# Mutations in a nanobody modelled against a Pontixanthobacter DNA repair protein

Target, a Pontixanthobacter DNA repair protein (possibly a single domain): MTFLTYLRERLCRGAKEHLLVIFCDRQGRYLEDAEMGWGTSHSIHLNIAQLFRRALSIDAASMVLAHNHPSGSCHPSEDDIEATRKLVSAGSLLGFEIKDHIIVTQKMAYSMRAGGQL

Starting nanobody, numbered sequentially along the chain: QVQLVESGGGLVQAGDSLTLSCAASGRTSSINAMGWFRQHPGKEREFVASIVLIYNMTYYADSVKGRFTISRDDVKNMVYLQMNSLKPEDTAVYYCAAEEAPTYAYDFDDLDYWGQGTQVTVSS

Folding the sequences together gives this model.
Amino acid sequence: MTFLTYLRERLCRGAKEHLLVIFCDRQGRYLEDAEMGWGTSHSIHLNIAQLFRRALSIDAASMVLAHNHPSGSCHPSEDDIEATRKLVSAGSLLGFEIKDHIIVTQKMAYSMRAGGQL
Amino acid sequence: QVQLVESGGGLVQAGDSLTLSCAASGRTSSINAMGWFRQHPGKEREFVASIVLIYNMTYYADSVKGRFTISRDDVKNMVYLQMNSLKPEDTAVYYCAAEEAPTYAYDFDDLDYWGQGTQVTVSS
Repeated sequence: MTFLTYLRERLCRGAKEHLLVIFCDRQGRYLEDAEMGWGTSHSIHLNIAQLFRRALSIDAASMVLAHNHPSGSCHPSEDDIEATRKLVSAGSLLGFEIKDHIIVTQKMAYSMRAGGQL
Repeated sequence: QVQLVESGGGLVQAGDSLTLSCAASGRTSSINAMGWFRQHPGKEREFVASIVLIYNMTYYADSVKGRFTISRDDVKNMVYLQMNSLKPEDTAVYYCAAEEAPTYAYDFDDLDYWGQGTQVTVSS
């Protein structure tokens, strides 16, 4: 299962938006992932403090975020972009890298880094 | 559009090391990730290791963590799988796979490329 196919299998379940956060060490090695922000209805809900508490507890140095759009459009909303940029700014202050935020649907994926939103 | 060729398989004894190579050719500039899968006789393909090139992010199946290492050579468009402390349970056909990345968005159905496989046999 490829990386983006893995994201689809983890996230595209049912009618709700799910957020997956993948934590990596300083060498880029996967440490763990966690679903966060369950129960959101229309946009991702990022608890920045919770994300960084988790990252610090496992000695992570970077993260990749991914969430799904049940609508079938993989383009980020303005709320998605704003929330991500706030996380990037907080990460910069703490020495953490936000590598990407990826939106997946059943057929498509979108990278905010490749798309220039980060 | 992307062709993958595995090499480096063979017959070894338990405890030995082996390095598999995967050469990518064709339209390689858009490859997002590469990885290794294996298929035991009569079983479905299973994931072994991957690297997401743009993040330099690596991930391993639990069964190979600490024994196998995936690495890359971007100049040669090569990905390697260093397999240490090999066990008879590692006996399988090993396949290289690649995932193309979009500029902005892409269709999952057009992403996965597979090599033809290379046999690794570990005798006890």

All structures and outcomes reported here were computed rather than measured.

## Trial 1: Asn32→Ile, Tyr55→Leu and Pro102→Trp

The predicted consequence of Asn32→Ile, Tyr55→Leu and Pro102→Trp was greatly weakened binding, and the starting design remained the baseline. No reliable pose emerged. Binder Asn32 and Pro102 had made little contact, whereas Tyr55 in CDR2 had packed against target Phe3, Val64 and Ile102 and hydrogen-bonded to Lys99 and Asp100. Losing this tyrosine was a plausible, unisolated cause.

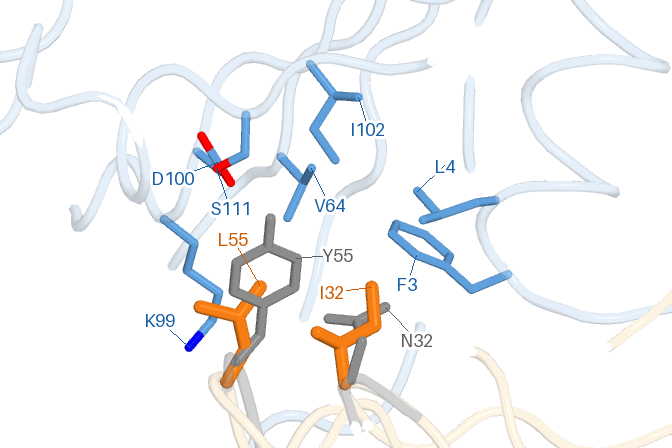
Tyr55→Leu and Asn32→Ile laid onto the earlier pose near target Phe3, Leu4 and Asp100, with old side chains gray, new ones orange and target residues blue. The close-ups each come from a single predicted structure, whose polar contacts are dashed; some don't hold up in repeat predictions, and the text doesn't count them.

## Trial 2: Ala105→Gln

With Ala105→Gln, the binder was predicted to hold the target more firmly, and this became the baseline. The CDR3 alanine had only grazed the target. Glutamine's longer reach probably helped, as it packed against target Cys74 and Met108 and hydrogen-bonded to His75.

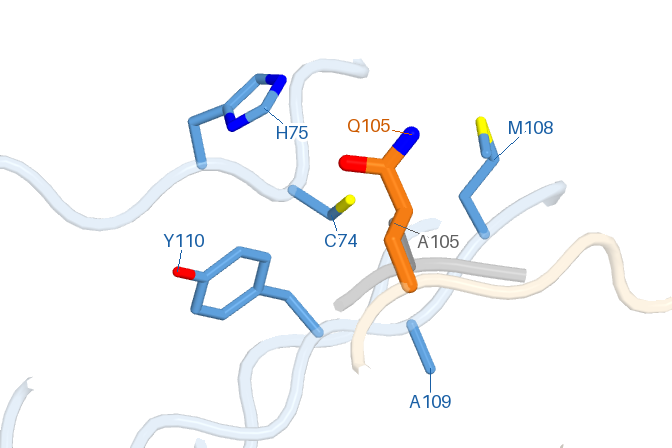
Ala105→Gln beside target Cys74, His75 and Met108.

## Trial 3: Tyr55→Asn, Tyr59→Asn and Tyr104→His

The Tyr55→Asn, Tyr59→Asn and Tyr104→His variant was a far weaker predicted binder than the baseline. It could not be placed confidently. Binder Tyr59 had rested on target Tyr30, and Tyr104 on Tyr110, Ala114 and Gly115. Shrinking these residues along with Tyr55 presumably removed too much packing surface.

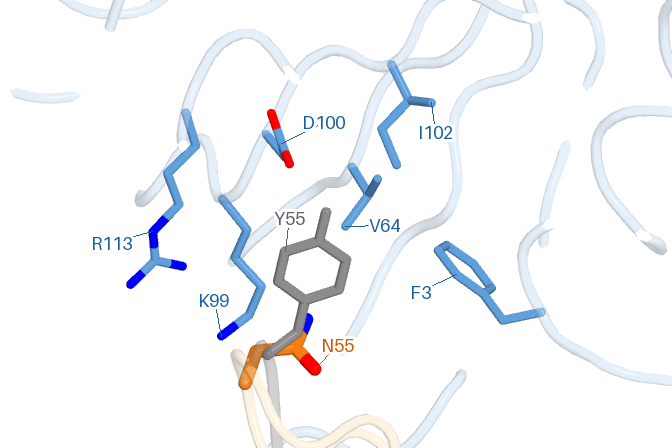
Tyr55→Asn laid onto the earlier pose near target Phe3, Val64 and Asp100.

## Trial 4: Tyr106→Ile

Introducing Tyr106→Ile had little effect on predicted binding and was not carried forward. Like tyrosine, this CDR3 isoleucine packed against target Leu4 and Ala109 and paired its backbone with Ala109, suggesting that the ring was dispensable. Binder Gln105 lost its hydrogen bond to target His75.

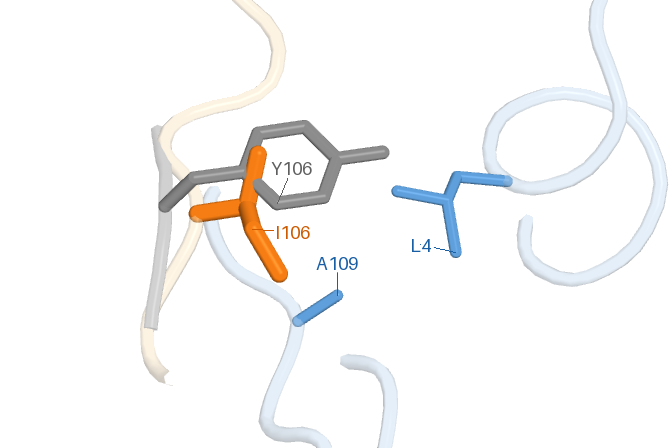
Tyr106→Ile beside target Leu4 and Ala109.

## Trial 5: Tyr55→Phe and Glu99→Gln

Tyr55→Phe with Glu99→Gln sharply weakened predicted binding, and both were discarded. The pose became uncertain. Binder Glu99 in CDR3 had hydrogen-bonded to target Thr2 and the backbone of Phe3 and Leu4, at a helix start where negative charge is generally favorable. Loss of that charge, or of the Tyr55 hydroxyl, could have been responsible.

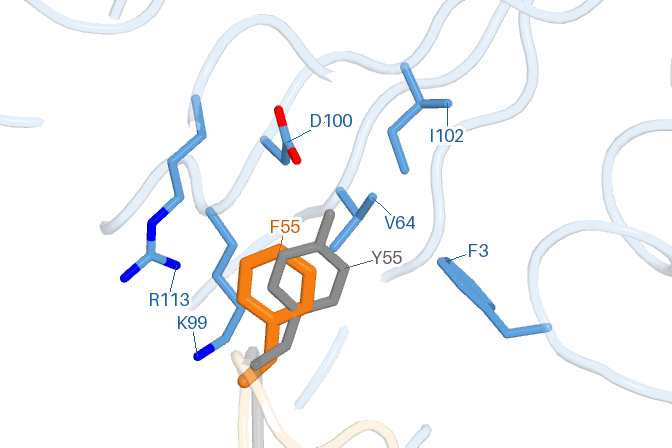
Tyr55→Phe laid onto the earlier pose near target Phe3, Lys99 and Asp100.

## Trial 6: Met57→Arg and Asp107→Ser

With Met57→Arg and Asp107→Ser, the modelled binder held the target much less firmly, so the baseline stood. Binder Met57 in CDR2 had packed against target Phe3 and Cys24; arginine instead contacted Tyr30 and formed a salt bridge with Asp33. The pose shifted, and binder Tyr55 left target Val64. Binder position 107 made only marginal contact either way, so a charge beside the nonpolar patch was the likelier problem.

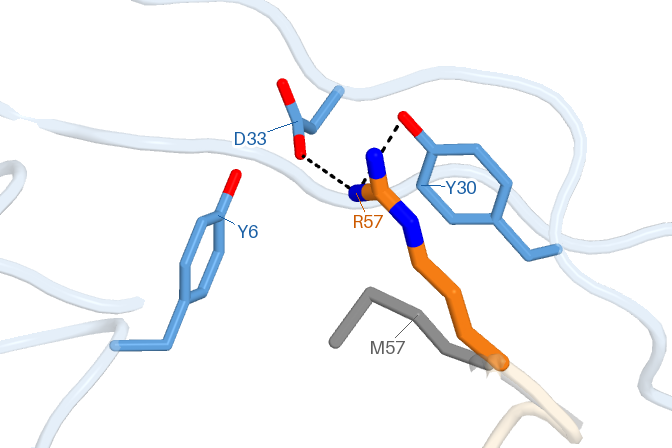
Met57→Arg near target Tyr30 and Asp33, with the old binder laid onto the new pose.

## Trial 7: Tyr55→His and Thr58→Tyr

The Tyr55→His and Thr58→Tyr variant was a much weaker predicted binder and was dropped. Binder His55 retained hydrogen bonds to target Lys99 and Asp100 but no longer packed against Val64 or Ile102, so the smaller ring may have underfilled the site. Binder Tyr58 kept threonine's backbone bonds to target Gly28 and Tyr30 and added packing against Arg29.

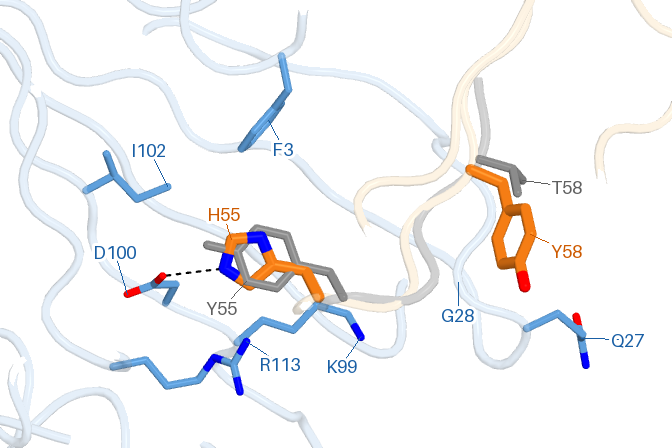
Tyr55→His and Thr58→Tyr near target Phe3, Gly28 and Asp100.

## Trial 8: Val52→Asn, Tyr59→Trp and Glu99→Arg

When introduced together, Val52→Asn, Tyr59→Trp and Glu99→Arg severely impaired predicted binding, leaving the baseline unchanged. No dependable pose was found. Binder Val52 had packed against target Phe3, a poor partner for polar asparagine, and arginine could not replace Glu99 as an acceptor for the target's backbone. The bulkier Trp59 may also have contributed.

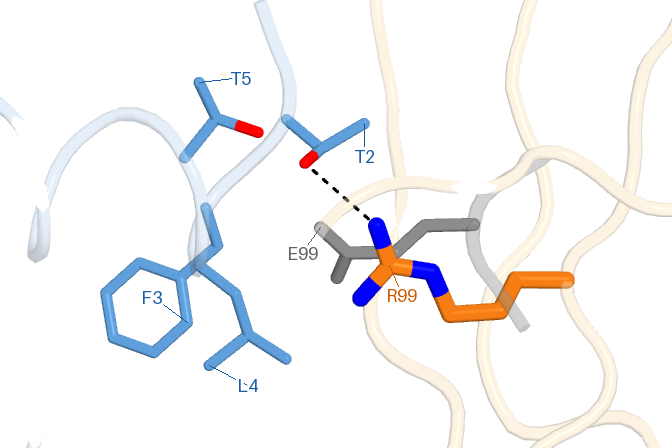
Glu99→Arg near target Thr2, Phe3 and Leu4.

## Trial 9: Ile54→Ala, Met57→Leu and Tyr104→Pro

The predicted consequence of Ile54→Ala, Met57→Leu and Tyr104→Pro was strengthened binding, and all three entered the baseline. Binder Leu57 extended methionine's packing on target Phe3 and Cys24 to Ile22 and Tyr30. Binder Pro104 preserved tyrosine's packing and its backbone bond to target Ser111, possibly while stiffening CDR3. Position 54 still only brushed target Arg113. Individual contributions were not resolved here.

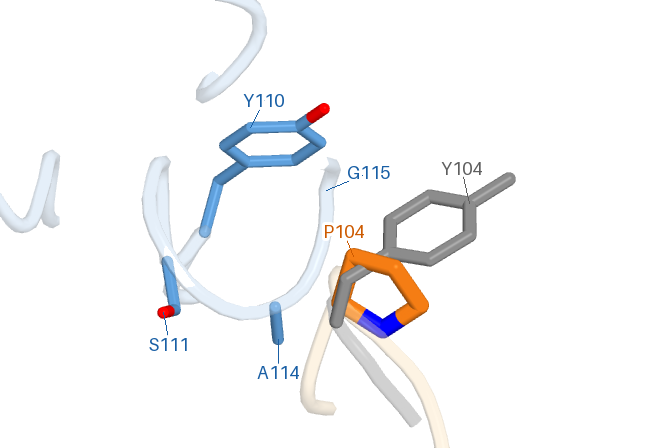
Tyr104→Pro beside target Tyr110, Ser111, Ala114 and Gly115.

## Trial 10: Ala54→Trp and Tyr59→Phe

With Ala54→Trp and Tyr59→Phe, the binder was expected to hold the target less firmly, and neither was kept. Binder Trp54 reached target Ser111, and Phe59 contacted Phe3 as well as Tyr30. However, binder Leu57 lost target Phe3, so the new contacts may have displaced a more useful one.

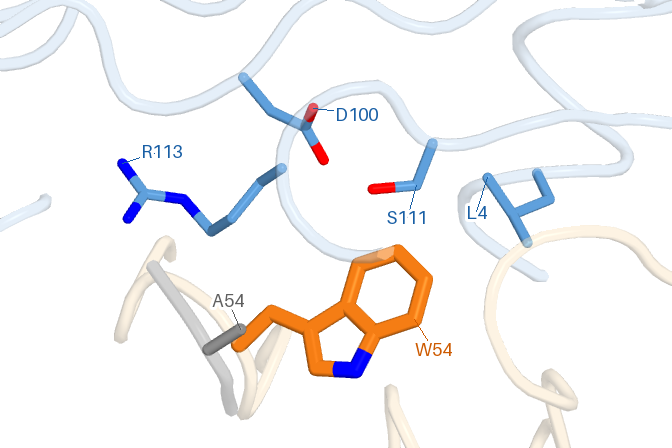
Ala54→Trp near target Ser111 and Arg113.

## Trial 11: Tyr55→His, Leu57→Tyr and Ala101→Ser

Against the baseline, the Tyr55→His, Leu57→Tyr and Ala101→Ser variant was a far weaker predicted binder and was rejected. Its placement was unreliable. Binder Ala101 had made no persistent contact, which pointed tentatively to the smaller ring at 55 or crowding by Tyr57 near target Ile22 and Cys24.

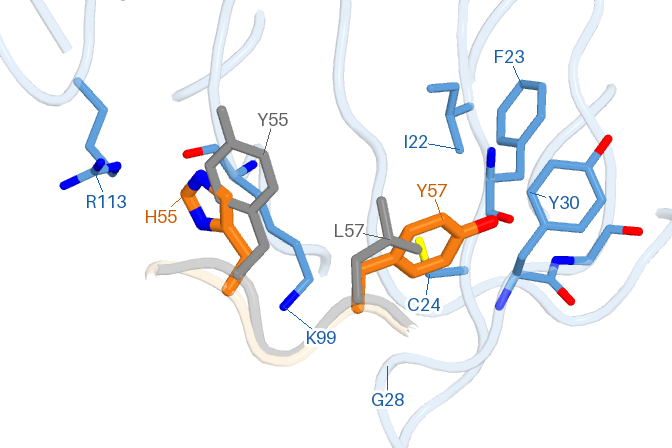
Tyr55→His and Leu57→Tyr laid onto the earlier pose near target Ile22, Cys24, Tyr30 and Lys99.

## Trial 12: Gln105→Leu and Tyr106→Ile

Introduced together, Gln105→Leu and Tyr106→Ile improved predicted binding and gave a new baseline. Binder Leu105 packed against target His75, Met108 and Tyr110, whereas glutamine had touched Cys74 and Met108. Binder Ile106 stayed paired with target Ala109 but gave up Leu4 and Ser111. Elsewhere, binder Glu99 gained packing on target Phe3, and binder Asp112 hydrogen-bonded to target Thr2, suggesting that CDR3 had settled more favorably.

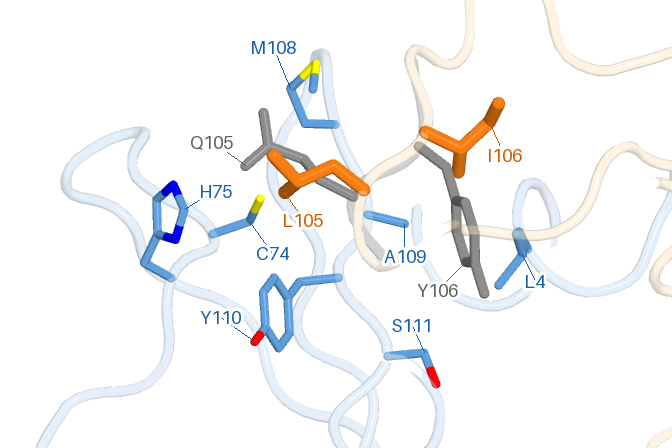
Gln105→Leu and Tyr106→Ile beside target His75, Met108, Ala109 and Tyr110.

## Trial 13: Leu105→Gln

Leu105→Gln roughly preserved predicted binding, and leucine was retained. Glutamine still packed against target Met108 and Tyr110, exchanging His75 for Cys74. Reach therefore seemed more important here than polarity. The result also suggested that binder Ile106 had contributed to the preceding gain, despite being neutral in an earlier background.

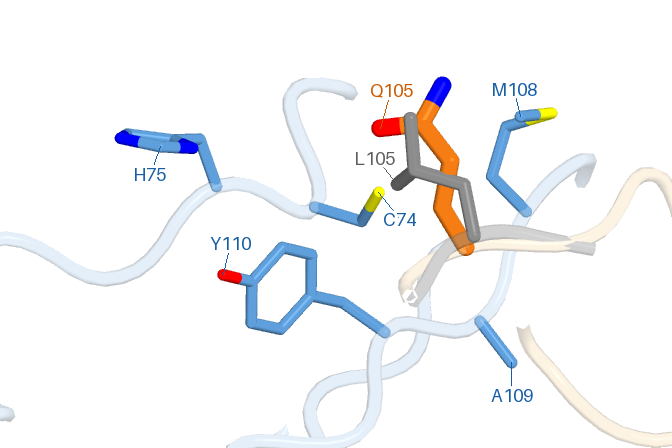
Leu105→Gln beside target Cys74, His75, Met108 and Tyr110.

## Trial 14: Ala54→Lys and Thr58→Leu

With Ala54→Lys and Thr58→Leu, the binder held the target less firmly in the prediction, and the baseline was kept. Binder Lys54 found no stable partner, while Leu58 kept the backbone pairing and added packing against target Arg29. The contacts did not explain the decline, although repulsion between binder Lys54 and target Arg113 was possible.

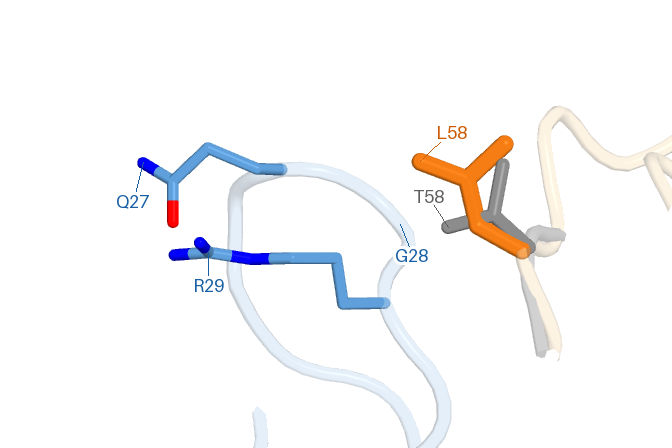
Thr58→Leu beside target Gln27, Gly28 and Arg29.

## Trial 15: Asp107→Pro

The Asp107→Pro variant was a much weaker predicted binder than the baseline and was set aside. By this stage, binder Asp107 formed a salt bridge with target Lys107; proline kept only the packing against Met108. Binder Glu99 also lost target Thr2, and framework Phe37 lost target Met1. Proline probably both removed a useful charge and strained the stretch of CDR3 paired with the target's strand.

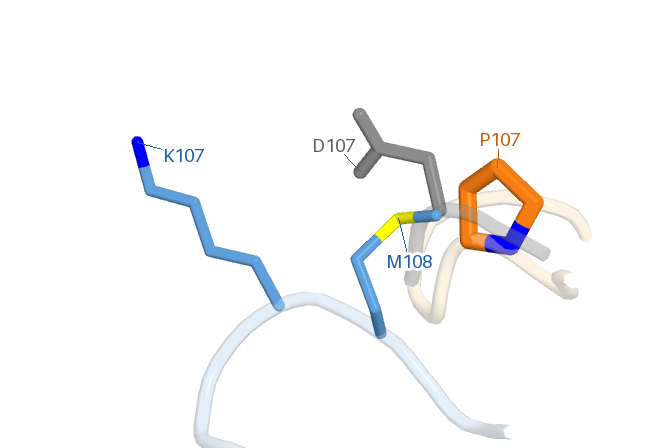
Asp107→Pro beside target Lys107 and Met108.

## Trial 16: Thr58→Asp, Leu105→Trp and Ile106→Leu

Introducing Thr58→Asp, Leu105→Trp and Ile106→Leu greatly impaired predicted binding, and none was adopted. Binder Asp58 gained a salt bridge with target Arg29 but lost the backbone bond to Gly28. Binder Trp105 exchanged target His75 for Cys74, and Leu106 lost packing against Ala109. Removing the β-branched threonine and isoleucine, which favor extended backbones, may have loosened both pairings.

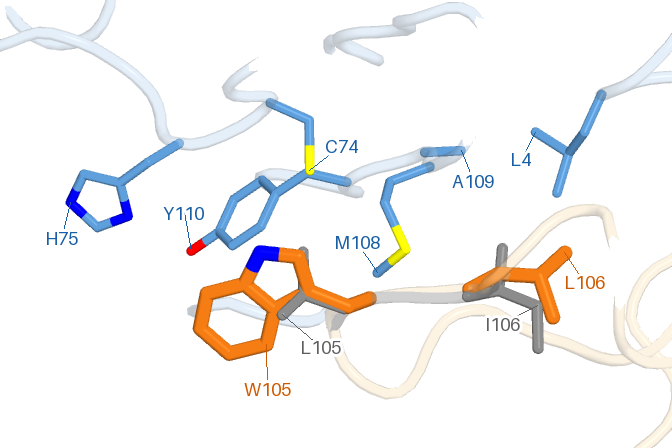
Leu105→Trp and Ile106→Leu beside target Cys74, Met108, Ala109 and Tyr110.

## Trial 17: Leu111→Gln

The predicted consequence of Leu111→Gln was weakened binding, so leucine stayed. This CDR3 residue had packed against target Leu4, whereas glutamine made no lasting contact. Binder Phe108 also lost target Thr5, and binder Asp112 lost target Thr2, suggesting that the nonpolar contact helped seat the loop.

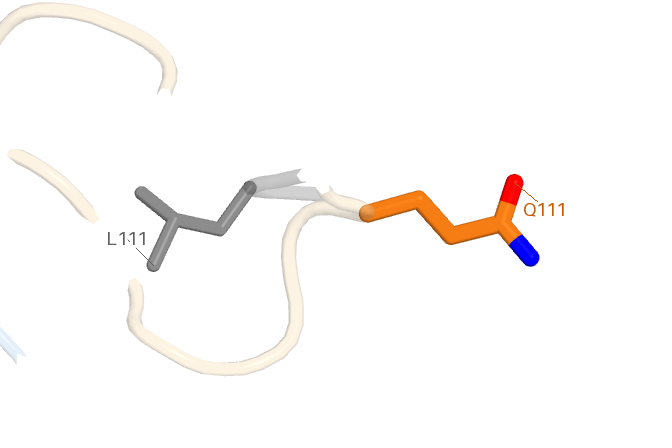
Leu111→Gln, with the old binder laid onto the new pose and no target residue close enough to be drawn.

## Trial 18: Pro104→Tyr

With Pro104→Tyr, the binder was predicted to hold the target less firmly, and proline was retained. Both residues packed against target Tyr110, Ala114 and Gly115 and paired with Ser111. However, binder Pro102 lost target Leu4 and Ser111, and binder Leu105 lost target Tyr110. Proline therefore appeared to help by shaping the loop around it.

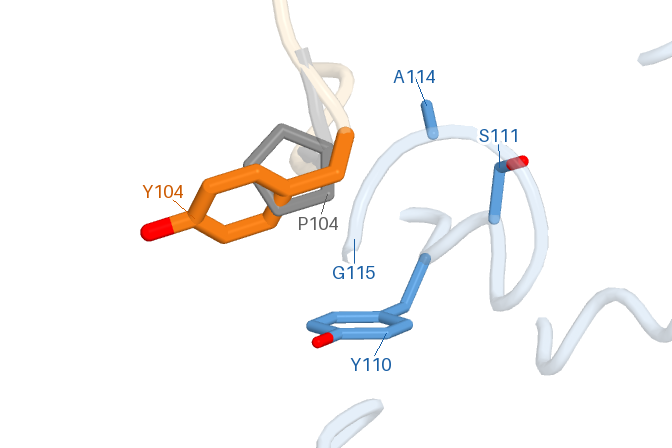
Pro104→Tyr beside target Tyr110, Ser111, Ala114 and Gly115.

## Final design and target preferences

The best design came from trial 12 and carried Ile54→Ala, Met57→Leu, Tyr104→Pro, Ala105→Leu and Tyr106→Ile. Its interface was modelled confidently, and its predicted binding was far stronger than at the start.

Final sequence: QVQLVESGGGLVQAGDSLTLSCAASGRTSSINAMGWFRQHPGKEREFVASIVLAYNLTYYADSVKGRFTISRDDVKNMVYLQMNSLKPEDTAVYYCAAEEAPTPLIDFDDLDYWGQGTQVTVSS

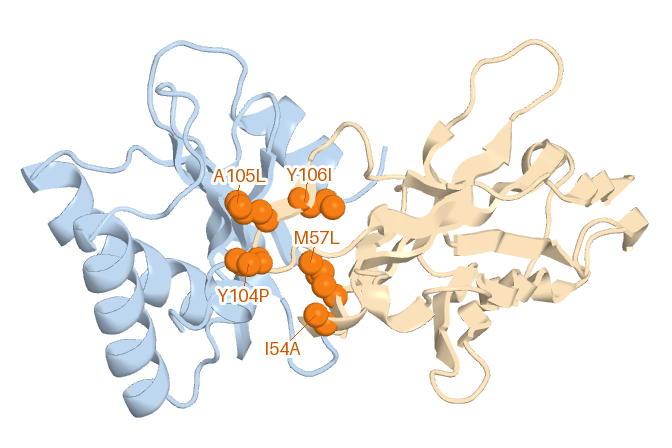
The final complex, with the target pale blue, the binder pale orange and side chains that differ from the start as orange spheres.

In CDR2, the predictions favored nonpolar Val52 and Leu57 against target Phe3, Tyr55 spanning target Val64 and Asp100, and Thr58 and Tyr59 along target Gly28 and Tyr30. These preferences came from combined mutations, but every variant lacking Tyr55 fared far worse.

In CDR3, they favored backbone pairing from binder Pro104, Ile106 and Phe108 to target Ser111, Ala109 and Lys107, with a medium-length leucine or glutamine at 105 over target Met108. Acidic binder residues suited the target's helix start (Glu99) and its Lys107 (Asp107 and Asp109). Binder Leu111 and Phe108, the latter never varied, covered target Leu4.

The predictions disfavored proline at binder position 107 and glutamine at 111 and, less certainly, charge at 57, bulk at 54 and replacement of Thr58 or Glu99. New salt bridges did not compensate when existing packing or backbone pairing was disturbed.